# Substitutions in a minibinder against a plant autophagy-related protein

The target was an autophagy-related protein from the flowering-plant group Pentapetalae, possibly a single domain of it. Its site combined a largely hydrophobic helix and the preceding N-terminal segment with an exposed strand edge and a second helix.

Target sequence: MLSVTLNWSFYDSILLLYLLQVIVERYAKCDLPELEKKKYLVPRDLSVGHFIHILSSRLSLPPGKALFVFVKNTLPQTANMMDSVYRSFKDEDGFLYMYYSTEKTFGSYIM

Starting binder, 78 residues in three helices: SEAEELEAEIARLLIQLARYFTENGKLFDDPTAELRFIVAAAERAAESGGENSGGYPPEIVAKLKRLAELIKRLSAKQ

A model of the two together, with the target as the first chain:
């Protein structure tokens, strides 16, 4: 009923002003499951820590199991907003690429 | 105009609701899928009584009911 009233393209555009396009992949050499979906719309003002918590829940990780989320070769601070990470590290295609692992690996490259 | 004001308030509610759903682990891969989900939730909230419709907090139920009301008012303007 309500769905036939909205100008969907207008509101799609409005949502994309607020929501970031993020691709999340498993780091190839870790012992974690792959997410069923890789692409996510993420609010600009969501903290990195909150997003990691959401990913942990979707991966069904047991309490206390560490999850590390990388952007390129950097671990973003959990207190940062996703918008800050996006502005600093987004790809030219408009997506932010993030990778998750069981280990805090510094200096490794995701190729 | 009243239509423009309704559209702006609808947009603000959609943004607030989109944030709520993501914060609570409901993730979407495109904005149309997210809009359809939110509008369907608004329809359900408008059809039920009580503050806890759909298992959402009362403040979210209120936003969903308000969203449904605004869409109906906008529809009446067209």
């Amino acid at each position: 009923m309500l769905s036939v009233t909205l100008n969907w393209s207008f509101y799609d555009s409005i949502l994309l002003l607020y929501l970031l396009q993020v691709i999340v992949e498993r780091y190839a050499k870790c012992d974690l499951p792959e997410l069923e979906k890789k692409k996510y719309l993420v609010p600009r003002d969501l903290s990195v820590g909150h997003f990691i918590h959401i990913l942990s829940s979707r991966l069904s990780l047991p309490p206390g199991k560490a999850l590390f989320v990388f952007v390129k070769n950097t671990l973003p601070q959990t207190a940062n907003m996703m918008d800050s990470v996006y502005r600093s590290f987004k790809d030219e295609d408009g997506f932010l690429y993030m990778y998750y692992s069981t280990e805090k690996t510094f200096g490794s490259y995701i190729m | 105009s009243e239509a423009e004001e309704l559209e702006a308030e609808i947009a603000r509610l959609l943004i607030q609701l989109a944030r709520y759903f993501t914060e609570n682990g409901k993730l979407f891969d495109d904005p149309t899928a997210e809009l359809r989900f939110i509008v369907a939730a608004a329809e359900r909230a408008a059809e039920s009584g009580g503050e806890n419709s759909g298992g959402y907090p009362p403040e979210i139920v209120a936003k969903l009911k308000r969203l449904a009301e605004l869409i109906k008012r906008l529809s009446a303007k067209q």

All structures and binding effects described here were computed rather than measured, so even the plausible ones remain predictions.

Initially, binder helices 1 and 2 lay against target W8, Y11, L15 and Y18, the loop between them followed the target strand at K39–L41, and helix 3 met the target's N-terminal segment. Each design was made from, and compared with, the best one so far, called the reference. Target residues are labelled as such; all others belong to the binder.

## Design 1: I15R+K72Q

I15R+K72Q was expected to make little difference, and the starting design remained the reference. Arginine rested on target Y18 as isoleucine had, and glutamine took over lysine's contact with target L2. The aliphatic stems of both new residues may have supplied enough packing surface.

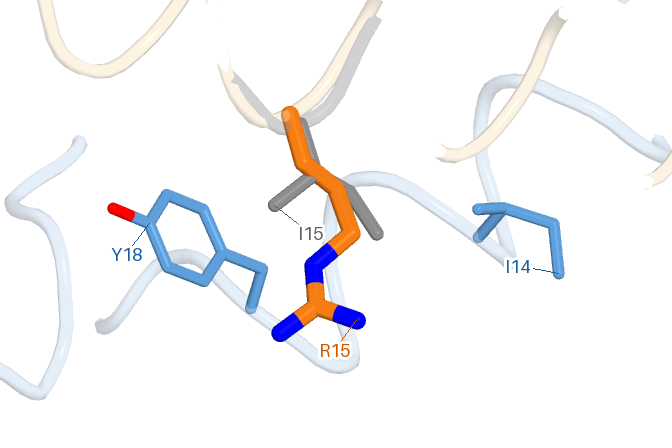
I15R beside target I14 and Y18, with the old side chain gray, the new one orange and target residues blue. Throughout, dashed lines are the polar contacts of just the one model drawn; the text goes by what most predictions agree on, which may be fewer bonds.

## Design 2: A11D+A68M+K72Q

Together, A11D+A68M+K72Q were expected to hurt severely. In the reference, A11 grazed target Y11 and I14, while A68 grazed target L2 and K72 lay against it. The variant could not be placed reliably on the target, so no contacts were available to explain the loss.

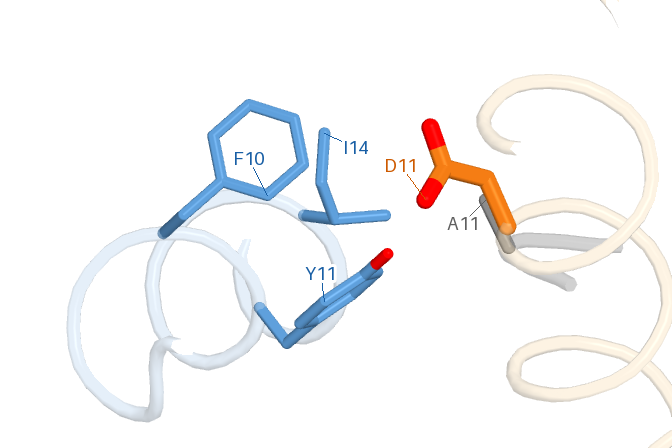
A11D with target F10, Y11 and I14.

## Design 3: A11D+T22I+T32D

A11D+T22I+T32D was also predicted to hurt greatly. T22 had rested on target P43, and T32 had hydrogen-bonded to target D12. No dependable binding geometry emerged, and although this design shared A11D with the previous one, neither isolated it.

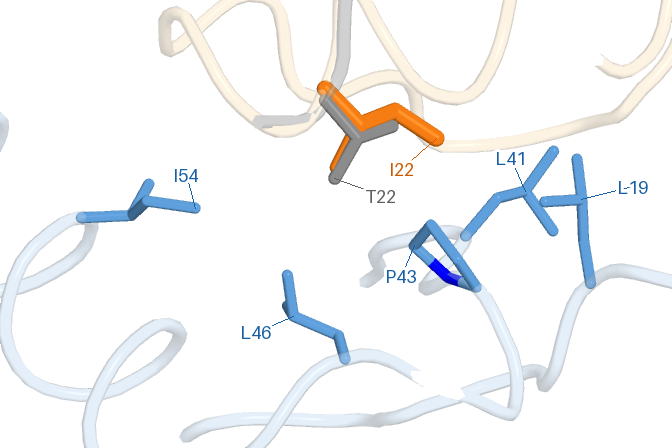
T22I among target L19, L41, P43, L46 and I54.

## Design 4: G25F+V39H

The prediction for G25F+V39H was that it would hurt. Phenylalanine reached target H53, I54 and S57, but glycine's backbone hydrogen bond to target R58 disappeared. H39 traded packing on target L2 for a hydrogen bond to the backbone of target V4. Elsewhere, R19 left target Y18, and E23 and E43 lost hydrogen bonds to target H50 and M1, respectively, suggesting that the added bulk shifted the binder.

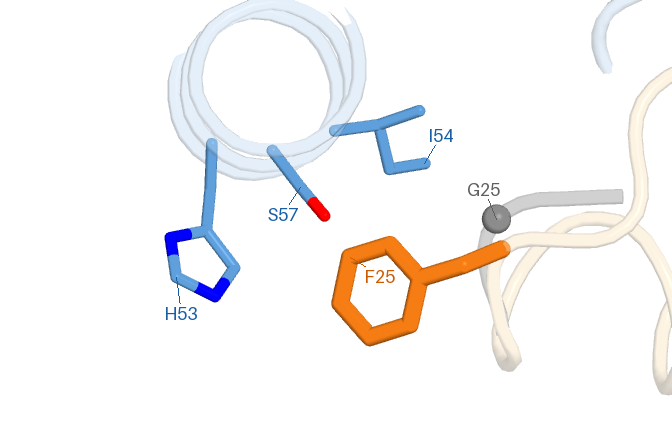
G25F near target H53, I54 and S57.

## Design 5: G25I+L35F+A68W

G25I+L35F+A68W was expected to hurt badly, and gave no trustworthy complex. All three substitutions added bulk: at the glycine bonded to target R58, at the leucine among target W8, Y11 and L15, and beside target L2. Crowding or loop strain was plausible but could not be traced to one position.

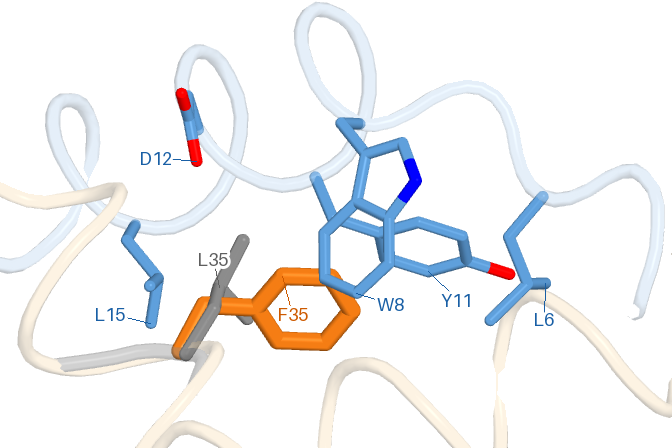
L35F with target L6, W8, Y11, D12 and L15.

## Design 6: I15R+T22I

Introducing I15R+T22I was predicted to hurt. R15 again preserved the contact with target Y18. I22 touched target L19 as well as P43, but D29 lost its backbone hydrogen bond to target K39. Since I15R had been tolerated in design 1, suspicion fell on isoleucine, which may have displaced the neighbouring loop.

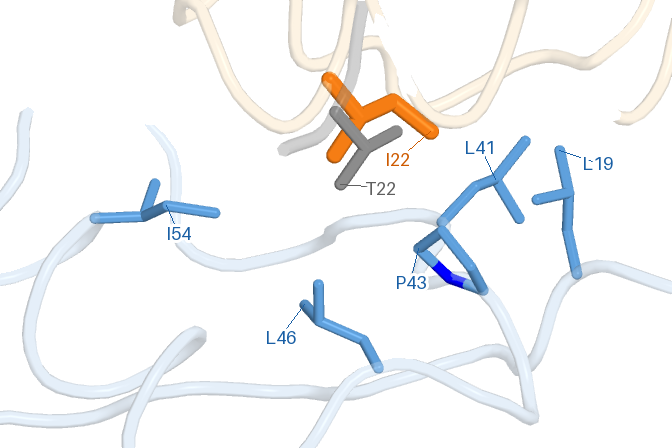
T22I and target L19, L41, P43, L46 and I54.

## Design 7: I15M+F28L

I15M+F28L was expected to hurt substantially, with the binder's placement left uncertain. I15 had contacted target Y18, and F28 had formed a main-chain hydrogen bond with target L41. Leucine offers the same backbone groups, so the ring may have supported the loop's shape, although an effect of methionine could not be excluded.

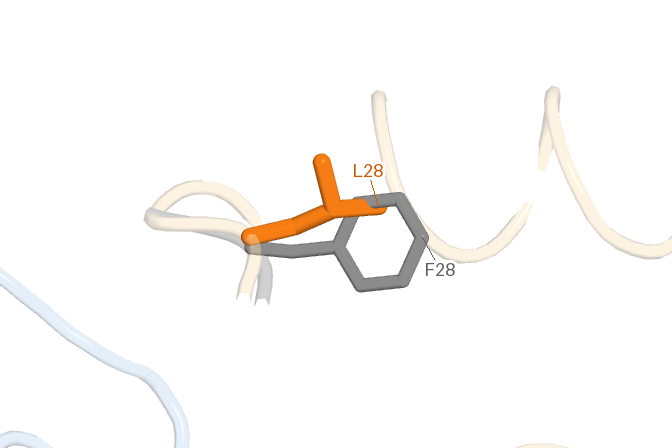
F28L, with no target residue close enough to be drawn.

## Design 8: E23K+E34W

The pair E23K+E34W was predicted to hurt. K23 kept glutamate's packing and backbone hydrogen bond with target H50, while W34 settled against target L19 and L41, which E34 had only brushed. These contacts did not explain the decline, though the pair also made the binder's charge more positive.

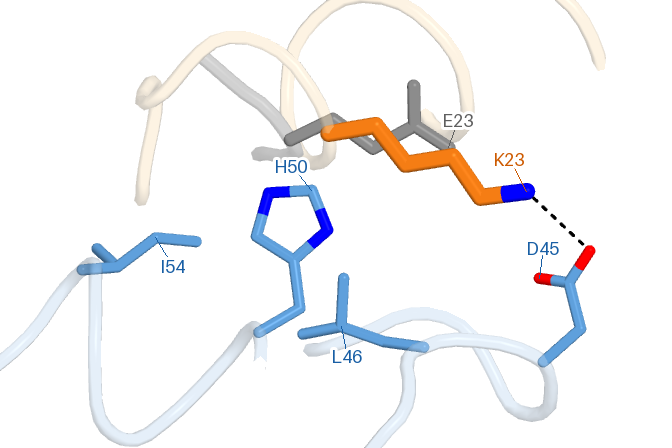
E23K near target D45, L46, H50 and I54.

## Design 9: E7D+L35F

E7D+L35F was expected to hurt as well. Whereas E7 had scarcely reached target Y11, D7 hydrogen-bonded to it and contacted target F10; A11 also gained target I14. F35 kept target W8 and Y11 but exchanged target L15 for L6. A rigid ring may have fitted this hydrophobic patch less well than leucine.

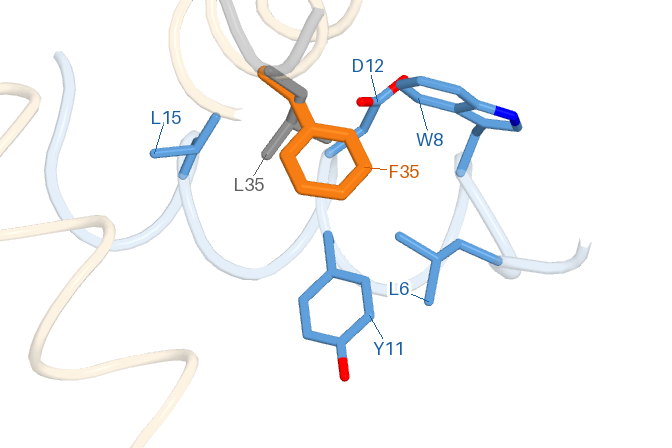
L35F among target L6, W8, Y11, D12 and L15.

## Design 10: I15R+P31V

I15R+P31V was expected to help, and this design became the reference. R15 stayed on target Y18. V31 kept proline's contacts with target D12, L15 and L16 but not L41, and E43 lost its hydrogen bond to target M1. The contacts thus offered no clear explanation. Valine, which has the backbone NH that proline lacks, may have let helix 2 settle differently, but it was not tested alone.

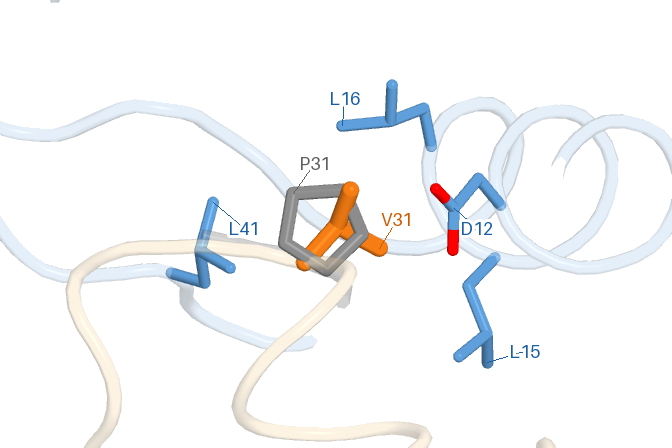
P31V with target D12, L15, L16 and L41.

## Design 11: T32D+S75N

Adding T32D+S75N was predicted to help, and both substitutions were carried forward. N75 retained serine's packing against target T5 and added a hydrogen bond, as its longer amide side chain could allow. D32 replaced a hydrogen bond to target D12 with a close approach of two negative charges, normally unfavourable. The new bond may have outweighed that repulsion, but the contributions were not separated.

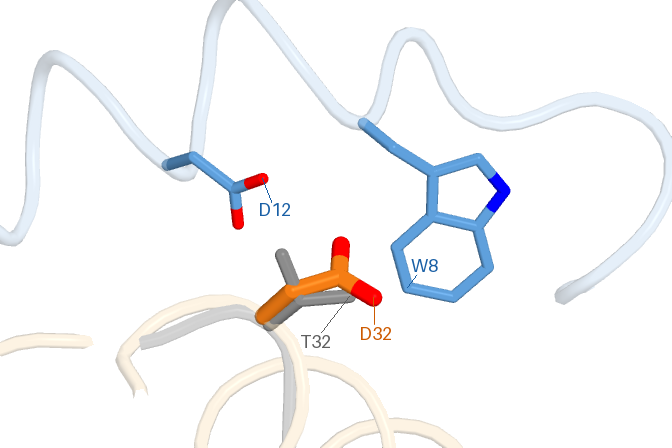
T32D beside target W8 and D12.

## Design 12: L14F+D32K

L14F+D32K was expected to hurt severely. F14 remained on target Y11 and additionally reached target L6. K32 removed the like-charge pairing, yet hardly touched target D12 and formed no salt bridge. Either aromatic crowding at position 14 or lost packing at position 32 could have contributed.

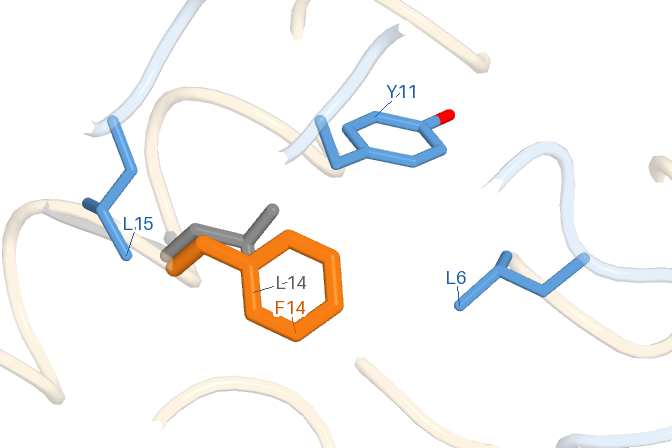
L14F near target L6, Y11 and L15.

## Design 13: E7Q+K72Y

With E7Q+K72Y, predicted binding was essentially unchanged, and the reference stood. Q7 lay against target F10 as E7 had in the reference. Y72 largely gave up lysine's contact with target L2, while D29 gained a salt bridge to target K37, possibly an even trade.

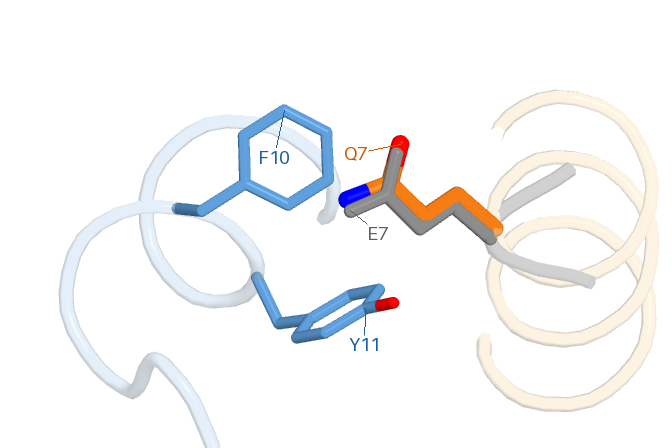
E7Q beside target F10 and Y11.

## Design 14: L14K+E34D

L14K+E34D was predicted to hurt greatly, and no reliable arrangement of the complex was found. L14 had packed against target Y11, whereas E34 had only skimmed target L19 and L41. Placing a charge in a hydrophobic contact was a likely cost, and aspartate's weaker helix preference may have added to it.

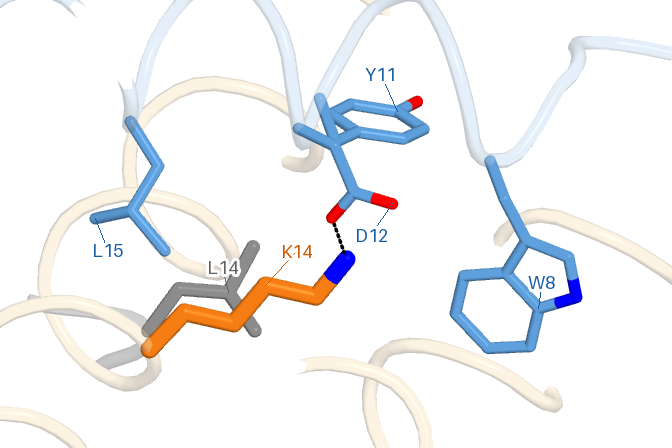
L14K with target W8, Y11, D12 and L15.

## Design 15: A11D+E43Q+A68M

The combination A11D+E43Q+A68M was expected to help and became the new reference. D11 packed against target I14 and M68 against target V4, where both alanines had made only marginal contacts. Q43 gave up glutamate's hydrogen bonds to the backbone of target M1, L2 and S3, and positions 43, 71 and 72 stopped packing against target L2. D29 gained a salt bridge to target K37.

The grip on the target's N-terminal segment thus appeared to shift toward a nonpolar contact suited to flexible methionine. A11D+A68M had also appeared in design 2, so its effect seemed to depend on the surrounding substitutions.

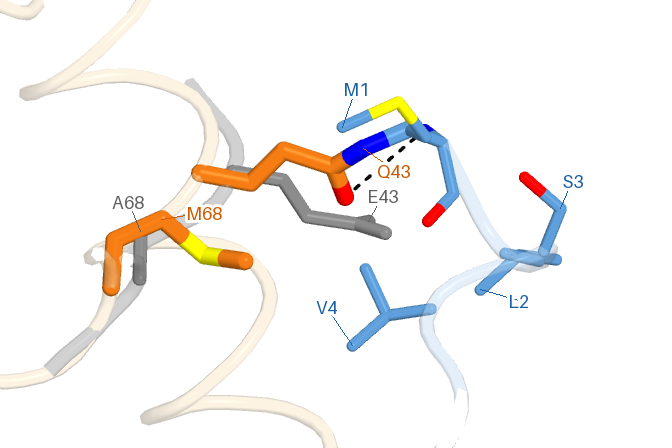
E43Q+A68M with target M1, L2, S3 and V4.

## Design 16: G25S+L74I

G25S+L74I was expected to hurt badly, leaving no credible bound position. G25 had bonded through its backbone to target R58, while L74 had barely reached target Y11. Every design replacing G25 had fared worse, consistent with a loop conformation that favours glycine, although each carried other substitutions.

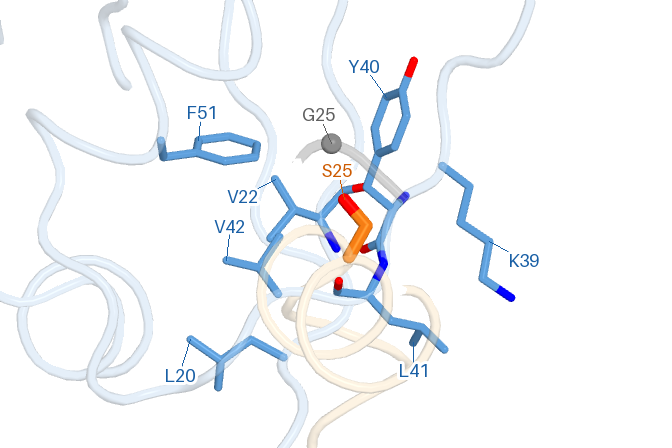
G25S, laid onto the reference's pose, with target L20, V22, K39, Y40, L41, V42 and F51.

## Design 17: T22I+L35A+K72Q

T22I+L35A+K72Q was predicted to hurt. Alanine was too short to maintain leucine's packing against target L6, W8 and Y11, and position 72 had no stable contact before or after. I22 again added target L19. Helix 1 gained contacts with target F10 and I14, but the loop lost packing against target I54 and K39 and its main-chain bond to target L41, echoing the weakened loop of design 6.

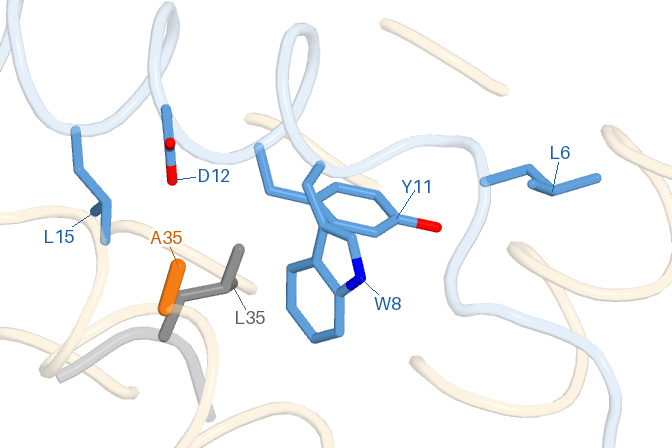
L35A among target L6, W8, Y11, D12 and L15.

## Design 18: A18V+E34A

A18V+E34A was expected neither to help nor to hurt, and was not retained. V18 packed against target Y18 and L19, where alanine had made only glancing contacts, and A34 lost glutamate's slight reach to target L19 and L41. D29 shifted its packing from target K39 to K37. The extra hydrophobic contact brought no apparent net benefit.

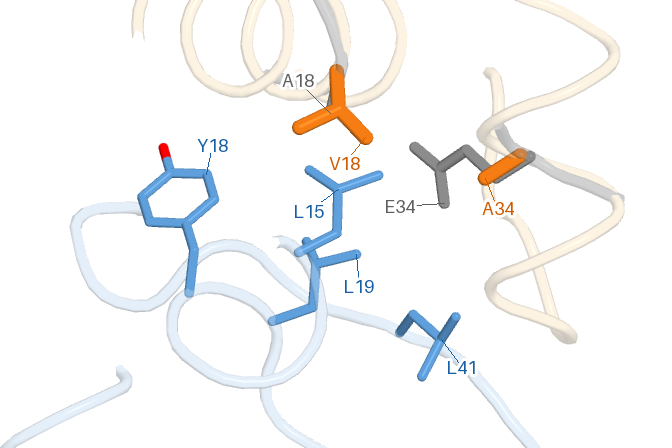
A18V+E34A with target L15, Y18, L19 and L41.

## Design 19: R15I+Y20F

The model indicated that R15I+Y20F would hurt. The restored isoleucine touched target I14 as well as Y18, while neither residue at position 20 held a stable contact. E7 gained target F10 and V31 gained target L41, but D32, L35 and N75 lost packing against target D12, L6 and T5, respectively. A shift of the whole binder may have been responsible, arising from either substitution.

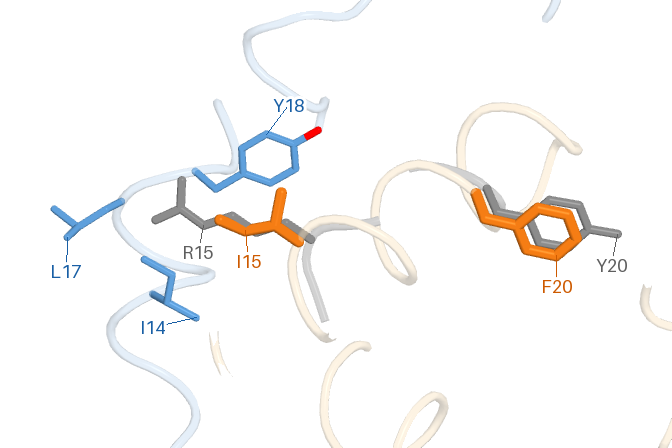
R15I+Y20F with target I14, L17 and Y18.

## The final design

Design 15 was the best overall and was predicted to be far better than the start. It carried I15R+P31V, T32D+S75N and A11D+E43Q+A68M, and its interface was modelled with confidence.

Final sequence: SEAEELEAEIDRLLRQLARYFTENGKLFDDVDAELRFIVAAAQRAAESGGENSGGYPPEIVAKLKRLMELIKRLNAKQ

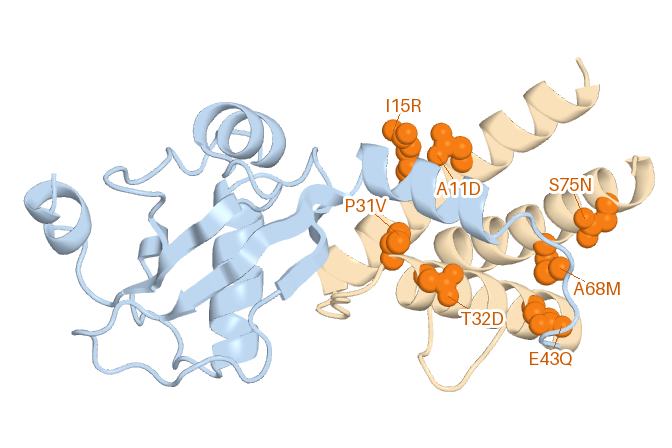
The final complex, with the target pale blue, the binder pale orange and side chains that differ from the start as orange spheres.

## What the target wanted from a binder

The predictions favoured medium-sized aliphatic side chains against the target's hydrophobic helix: I10 and L14 on target Y11, V31 on target L15 and L16, and L35 and V39 around target W8. Charged residues could also supply packing, as D11, R15 and R36 did on target I14, Y18 and W8, respectively.

They also favoured an undisturbed loop, with G25, F28 and D29 making backbone hydrogen bonds to target R58, L41 and K39, and L27 lying against target Y40 and I54. Nearby, the small T22 met target P43, and salt bridges joined R19 to target D45 and D29 to target K37. At the target's N-terminal segment, the preferred design used nonpolar M68 and I71 on target V4 and L6, and the amide of N75 on the backbone of target T5.

Designs were disfavoured when they replaced G25 or F28, put isoleucine at position 22, made L14 aromatic or charged, or enlarged or truncated L35. Because substitutions always came in groups, these preferences were inferred from combinations. Added contacts alone were a poor guide, and the predictions generally favoured keeping the loop's backbone bonds and the central leucines over adding bulk.